A nanobody against an IreB family phosphoprotein

A glutamine, able to give and accept hydrogen bonds through its amide, stood out on a largely helical patch of this IreB family regulatory phosphoprotein from Bacillota. Near it lay leucines, alanines, arginines and a phenylalanine. Every structure and binding outcome described here was inferred from computation, and none was measured.

Target sequence: MPSSPNETRRFPLVRDQLRAAAIRRSFQLAYEALREKGYEPIDQLIGYLMSGDPAYVTSHRGARSAMRQFARDELIEELLRYYFEGEA

Starting nanobody: QVQLVETGGGLVQPGGSLRLSCTASGFTFKDYIMTWYRQAPGKQRELVAVIYPGGDGTNYTDSVRGRFTISRDNTKNMVYLQMNSLKPEDTAVYYCNVFNNSSWGQGTQVTVSS

Predicted complex (target, then binder):
Amino acid sequence: MPSSPNETRRFPLVRDQLRAAAIRRSFQLAYEALREKGYEPIDQLIGYLMSGDPAYVTSHRGARSAMRQFARDELIEELLRYYFEGEA
Amino acid sequence: QVQLVETGGGLVQPGGSLRLSCTASGFTFKDYIMTWYRQAPGKQRELVAVIYPGGDGTNYTDSVRGRFTISRDNTKNMVYLQMNSLKPEDTAVYYCNVFNNSSWGQGTQVTVSS
């Protein structure tokens, strides 16, 4: 709640820590699965994030499905939060 | 199409237990992260439990950690929520889902009242 009538209102953003953790685990699964199949994981993940083509991510170990459970903007948001805000 | 049917809700006293079940269809169940949410009257739906493919990894919101256990059976396409030590604040409609899906089942009502 605002503390006085002239203060800028804060919208308390409650980040969903379980969803964020699931995104991070899906990234880790995809990284590991791609490396096991002989790809350069960062290159392939960039390809997926920039193009939306799930063929950049291997189906090995269910990695493709795990990444597709999230919208690409949600995936990118979590990367940015990790970079600037650290682990949640 | 993704279809989710939740069952197992009911009226219990504080300290009691319930086991919720969810039957899922319309996707390759074994490859998907499965979730339980709950929605109390007048509140937003909140994610309470997550289970990863293979059934080895789980995670919970702090208010249910140690009391609730999510599990899955990939041969039956079912996910479960064992709820122990129930408290009045656990009263809600419980829903299962997958991430990135805007369609919801009917849910199952859990009411914890003395």
């Amino acid at each position: 709640m605002p503390s006085s009538p002239n203060e800028t209102r804060r919208f308390p953003l409650v980040r969903d820590q379980l969803r964020a953790a699931a995104i991070r685990r899906s990234f880790q699964l995809a990284y590991e699965a791609l490396r096991e199949k002989g790809y350069e994981p960062i290159d392939q993940l960039i390809g997926y994030l920039m193009s939306g083509d799930p063929a950049y991510v291997t189906s090995h170990r269910g990695a493709r499905s795990a990444m597709r459970q999230f919208a690409r903007d949600e995936l990118i948001e979590e990367l940015l939060r990790y970079y600037f805000e650290g682990e949640a | 199409q993704v279809q989710l049917v939740e069952t197992g809700g009911g009226l219990v006293q504080p300290g009691g237990s319930l086991r919720l079940s969810c039957t899922a269809s319309g996707f390759t169940f074994k490859d998907y992260i499965m979730t339980w949410y709950r929605q109390a009257p007048g509140k937003q739906r909140e994610l309470v439990a997550v289970i990863y493919p293979g059934g080895d990894g789980t995670n919970y919101t702090d208010s249910v950690r140690g009391r609730f256990t999510i599990s899955r059976d990939n041969t039956k396409n079912m996910v479960y929520l064992q709820m122990n030590s129930l408290k009045p604040e656990d009263t809600a409609v419980y829903y299962c889902n997958v991430f990135n899906n805007s369609s919801w089942g009917q849910g199952t009502q859990v009411t914890v009242s003395s």

Numbering runs sequentially along each chain and follows no antibody scheme. In the starting model, the binder's CDR1 residues Y32 and I33 and CDR3 residues F99 and N100 gathered around the glutamine, target Q69. Framework L47 and CDR2 residues V50, Y52 and N59 lay along the target helix bearing L18, R19, A22 and R25. This design was the first lead.

1. The combined effect of I33T, G57D and F99I on predicted affinity was detrimental. In CDR1, T33 added a hydrogen bond to target Q69 but stopped packing against Q69 and F70. In CDR2, D57 formed a salt bridge with target R25. In CDR3, I99 bonded to target R19 through backbone but lost the phenylalanine's packing on R19 and A22. The new polar contacts apparently did not repay the lost packing, though no single replacement could be blamed.

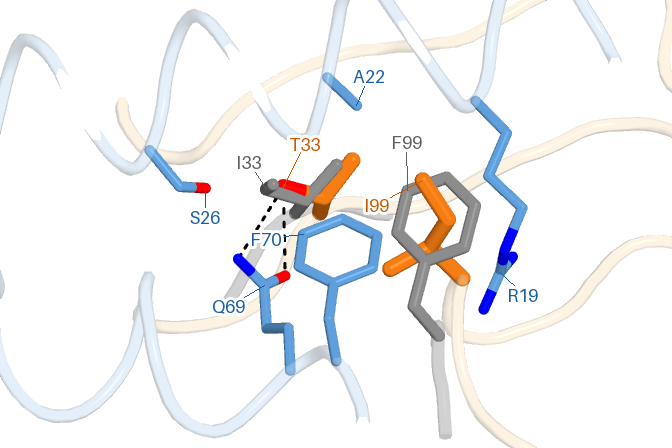
F99I and I33T near target R19, A22, Q69 and F70, with old side chains gray, new ones orange and target residues blue. Throughout, dashed lines are the polar contacts of just the one model drawn; the text counts only contacts that most of the models share.

2. Once V50M was in the sequence, predicted affinity was lower. Valine at this CDR2 position had rested against target L18, whereas methionine reached A22 and left the leucine. Trading one hydrophobic partner for a smaller one seemed a poor exchange.

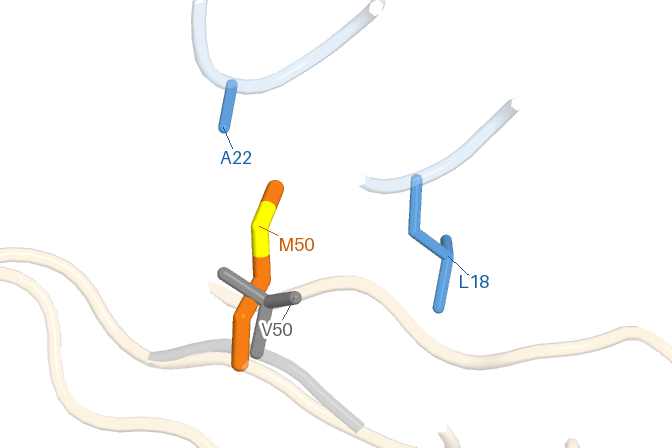
V50M beside target L18 and A22.

3. Relative to the current lead, D31R was predicted to bind about the same. The CDR1 aspartate only grazed target G62, S65 and Q69, and arginine likewise brushed S65 and Q69. Reversing the charge probably mattered little at so peripheral a position, and the lead kept D31.

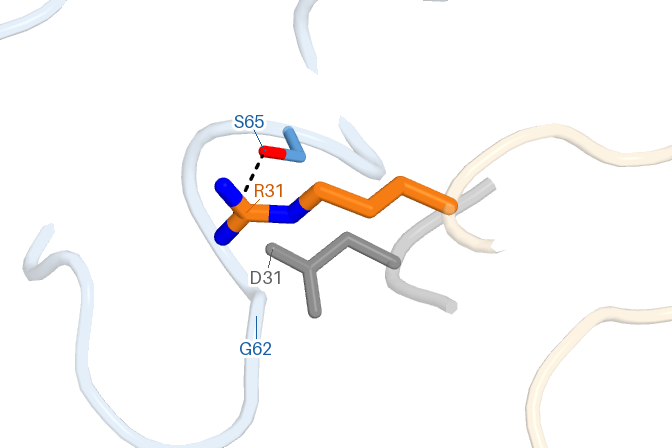
D31R beside target G62 and S65.

4. The variant carrying D31S, Y32F and I33P was a large predicted regression from the current lead. No reliable bound arrangement emerged. Binder I33 had packed against target Q69 and F70 and made a backbone hydrogen bond to Q69. Proline lacks an amide hydrogen and constrains a loop, making it a plausible cause, but its effect was not isolated.

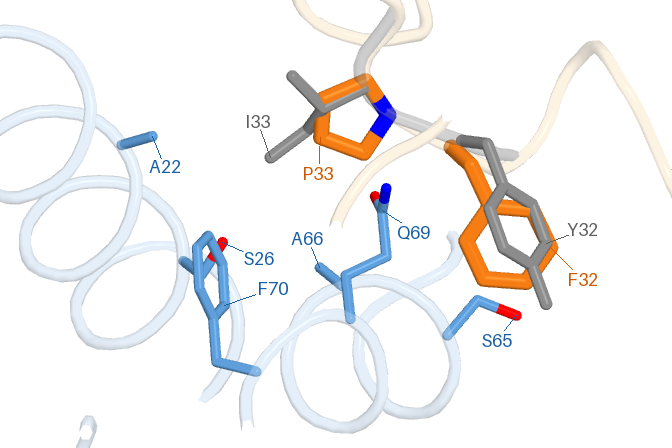
I33P and Y32F, overlaid on the earlier pose, near target S65, A66, Q69 and F70.

5. The joint effect of Y32K, Y52T and N59M on predicted affinity was severely detrimental. Before the change, binder Y32 had leaned on target Q69, Y52 on A22 and R25, and N59 on L18. Afterward the complex could not be modelled with confidence. Disturbing CDR1 and CDR2 together may have removed too much support, but the individual costs were unknown.

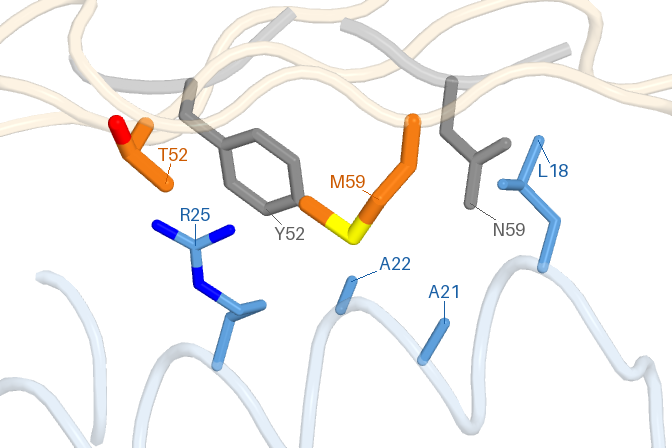
N59M and Y52T near target L18, A21, A22 and R25.

6. With Y32N, Y52M and F99N in the sequence, predicted affinity was far lower. The binder's placement became uncertain. The aromatic rings removed had together covered target R19, A22, R25, Q69 and F70, and small polar asparagines would be poor substitutes for such surfaces. The result did not condemn each replacement individually.

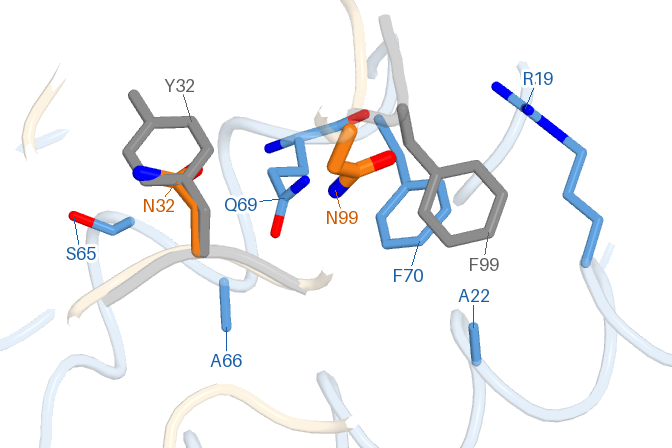
F99N and Y32N, overlaid on the earlier pose, near target R19, A22, Q69 and F70.

7. Relative to the current lead, F99K was predicted to bind far worse. This replacement alone left no dependable pose. The CDR3 phenylalanine had spanned the site, touching target R19 and A22 on one side and Q69 and F70 on the other. Lysine offered no comparable flat surface and would have brought positive charge near R19, which suggested a need for a broad, nonpolar side chain.

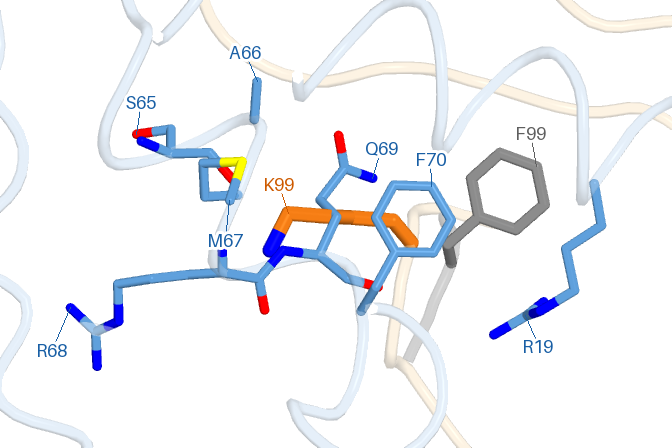
F99K, overlaid on the earlier pose, near target R19, Q69 and F70.

8. T58A represented no real predicted change from the current lead. The CDR2 threonine had scarcely reached target R25, and alanine made no steady contact. Binder D31 settled against target G62 without evident benefit, and T58 was retained.

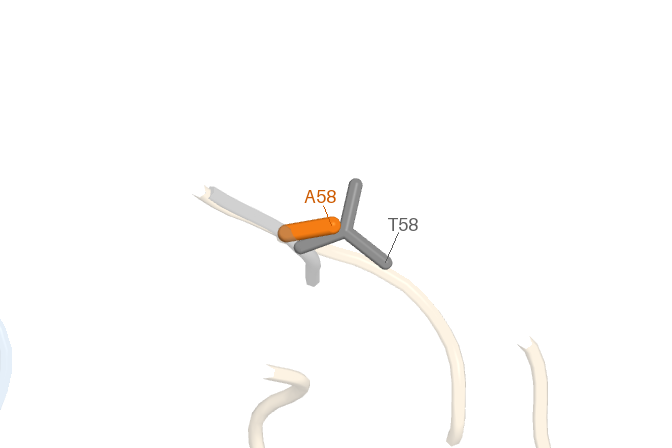
T58A, with no target residue close enough to be drawn.

9. The effect of V50Y on predicted affinity was beneficial. Tyrosine kept the valine's packing on target L18, extended it to A22 and hydrogen-bonded to the A22 backbone. Neighboring binder Y52 gave up its packing on A22 and gained target L29. Alanine leaves room on a helix face for a large partner, and the ring apparently filled it without abandoning L18, as methionine had. This variant became the current lead.

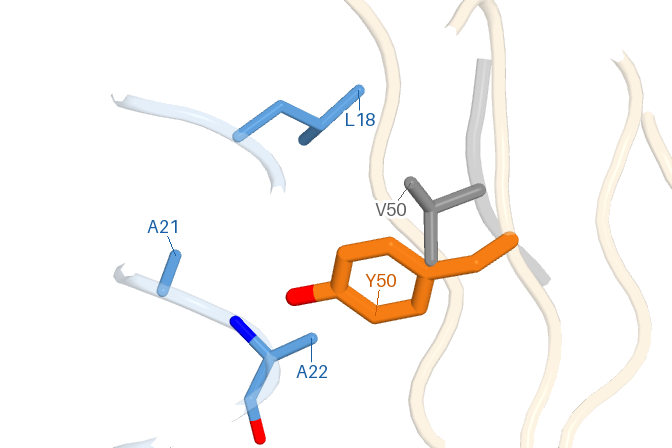
V50Y beside target L18, A21 and A22.

10. Once Y50N was in the sequence, predicted affinity was much lower. No trustworthy complex was obtained. Asparagine could form hydrogen bonds, but it was probably too short and polar to cover target L18 and A22 as tyrosine had.

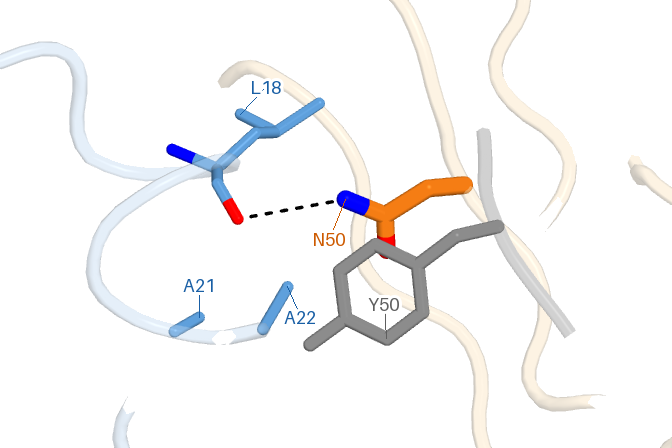
Y50N beside target L18, A21 and A22.

11. Relative to the current lead, Y52F was predicted to bind better. The CDR2 tyrosine had packed against target R25 and L29 while hydrogen-bonding to S26 and the backbone of A22. Phenylalanine surrendered those bonds and packed against A22, R25, S26 and L29, and binder D31 came to rest on target G62. A buried hydroxyl must give up its bonds to water, and this one may not have recovered that cost. F52 was carried forward with Y50.

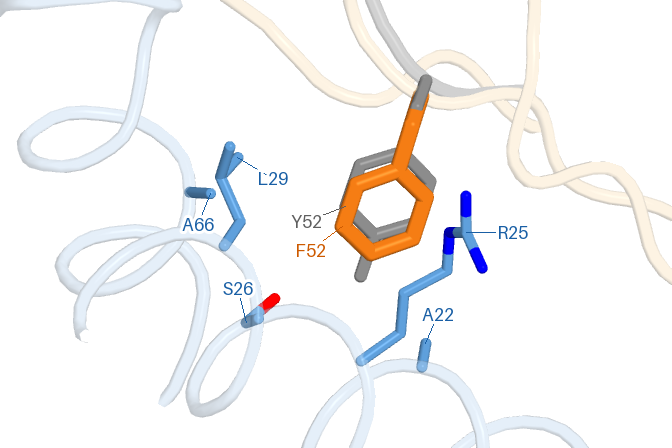
Y52F among target A22, R25, S26 and L29.

12. The combination of I33R, Y50F and D56F was a steep predicted regression from the current lead. The model could not place this binder reliably. In the lead, I33 fitted against target A66, Q69 and F70, the Y50 hydroxyl was available to bond with the A22 backbone, and CDR2 residue D56 paired with R25. Introducing a bulky charge, removing a hydroxyl and breaking a salt bridge could each have contributed.

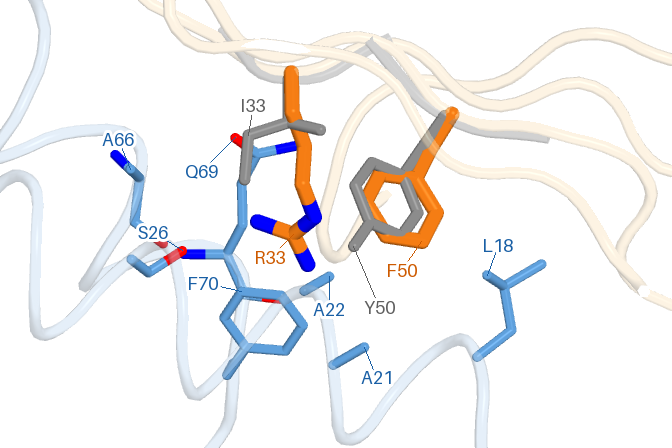
I33R and Y50F, overlaid on the earlier pose, near target L18, A22, A66, Q69 and F70.

13. The effect of F52E on predicted affinity was strongly detrimental. Glutamate packed against target R25 and formed a salt bridge with it, but lost A22, S26 and L29. Binder D56 lost its own bridge to R25, and I33 lost target A66. In effect, one ion pair took the place of another, apparently at the price of valuable nonpolar coverage.

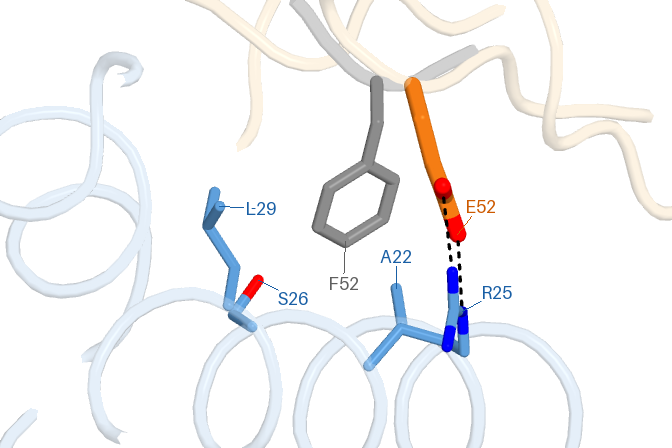
F52E among target A22, R25, S26 and L29.

14. With I33T alone in the sequence, predicted affinity was far lower. Threonine kept the backbone hydrogen bond to target Q69 and added another bond, but lost the packing on A66, Q69 and F70. Binder D31, Y32 and N100 also lost contacts. Isoleucine's hydrocarbon bulk seemed to seat this whole side of the interface, in keeping with the first trial.

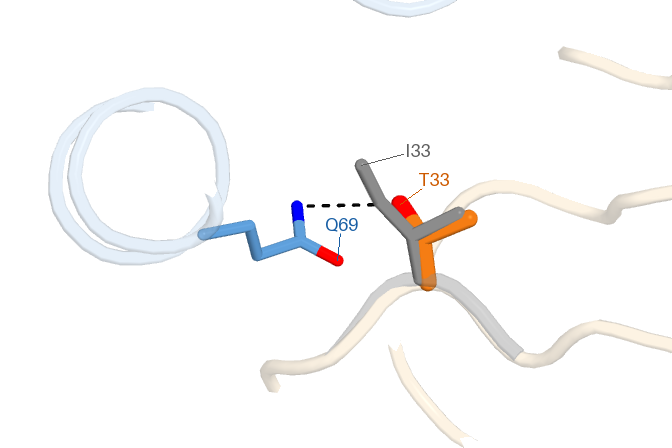
I33T beside target Q69, with the old binder overlaid on the new pose.

15. Relative to the current lead, the variant with D31I, Y32L and G57E was predicted to bind worse. I31 exchanged target G62 for packing and a backbone hydrogen bond at S65, while L32 kept Q69 but lost S65. E57 formed a salt bridge with target R25 as binder D56 lost its own. The contacts were largely redistributed, and they did not identify the costly replacement.

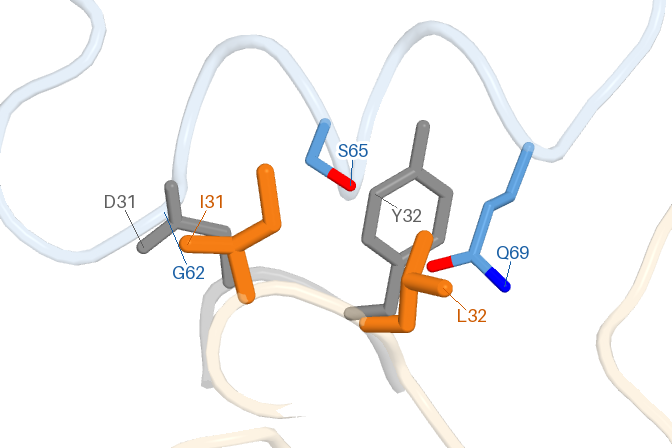
D31I and Y32L near target G62, S65 and Q69.

16. Y32S amounted to essentially no predicted change from the current lead. Serine only skimmed target S65 and Q69, where tyrosine had packed, while binder D31 gained a backbone hydrogen bond to S65. Either the ring contributed little or the new bond compensated. Y32 stayed in the lead.

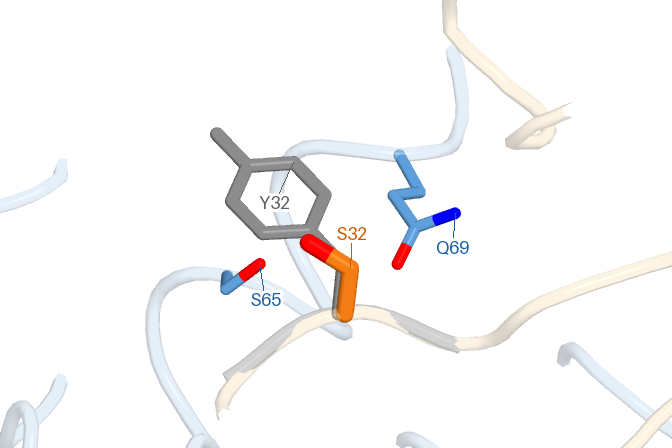
Y32S beside target S65 and Q69.

17. The effect of G57L on predicted affinity was detrimental. Leucine packed against target R25, which glycine had hardly touched, but the D56 salt bridge to R25 and the D31 contact with G62 disappeared. Every variant with a side chain at position 57 had fared worse, although only this one tested it alone. Glycine may have preserved a favorable CDR2 shape or left room for the arginine.

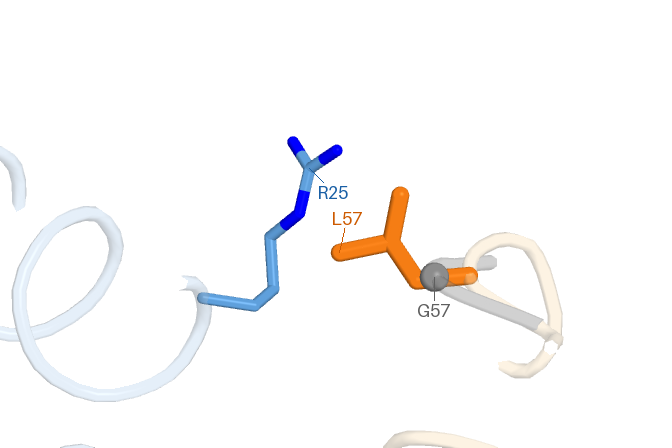
G57L beside target R25.

18. Once N59Y was in the sequence, predicted affinity was sharply lower. Asparagine had packed against target L18, yet the larger tyrosine made only glancing contact. Binder L47 also lost target R19, and D56 lost R25. The ring probably did not fit here and shifted the binder along the helix.

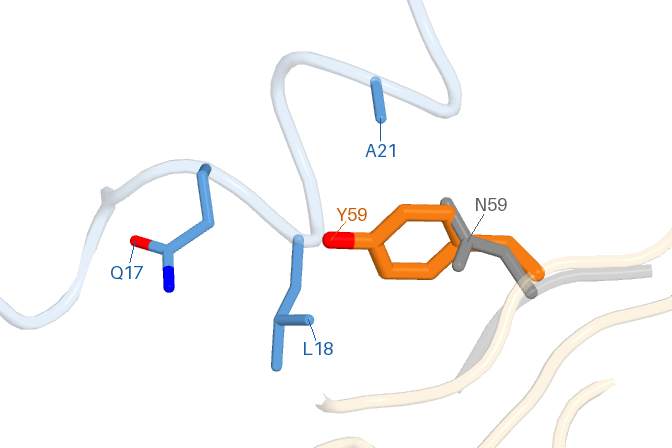
N59Y near target Q17, L18 and A21.

19. Relative to the current lead, the variant with F52M, V98L and N100G was predicted to bind better. M52 retained target R25 and L29 but released A22 and S26. In CDR3, L98 remained as marginal to target Q69 as valine had been, and G100 gave up the asparagine's packing there. Elsewhere, binder Y50 gained target A21 while losing its hydrogen bond to A22, P53 reached L29, and F99 formed a backbone hydrogen bond with Q69. The gain may have come from this resettling of neighbors, and no single replacement could claim it. All three were kept.

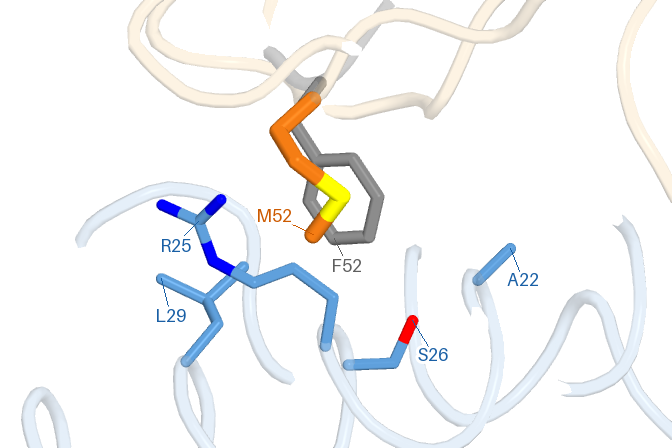
F52M among target A22, R25, S26 and L29.

That last variant was the best overall. It differed from the start by V50Y, Y52M, V98L and N100G, had a confidently modelled interface and was predicted to bind far better.

Final nanobody: QVQLVETGGGLVQPGGSLRLSCTASGFTFKDYIMTWYRQAPGKQRELVAYIMPGGDGTNYTDSVRGRFTISRDNTKNMVYLQMNSLKPEDTAVYYCNLFGNSSWGQGTQVTVSS

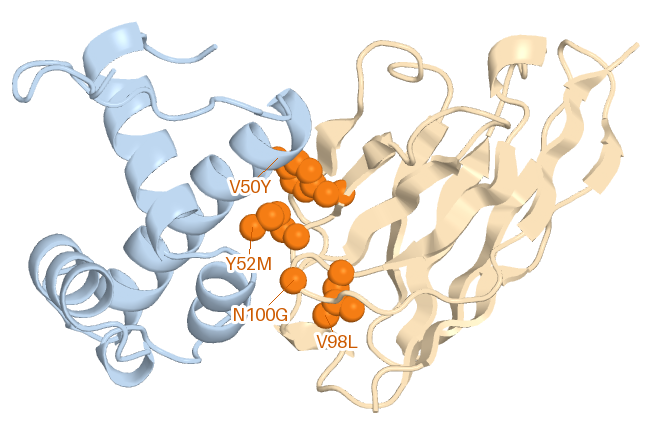
The final complex, with the target pale blue, the binder pale orange and side chains that differ from the start shown as orange spheres.

The predictions favored fitted, mostly nonpolar coverage of this target, supported by backbone hydrogen bonds to Q69. On the binder, they favored isoleucine at 33 against target A66, Q69 and F70, and phenylalanine at 99 reaching from R19 and A22 to Q69 and F70. Position 50 did best with tyrosine over target L18, A21 and A22, and position 52 with a hydrophobic side chain, phenylalanine or methionine in the final setting, against R25 and L29. Binder L47 and the compact N59 completed the cover of target L18, and glycine was preferred at 57. Positions 31, 32 and 58 tolerated the single replacements tried. The changes to avoid were small polar or charged side chains at 33, 50, 52 and 99, added bulk at 57 or 59, and new hydrogen bonds or salt bridges gained at the expense of packing.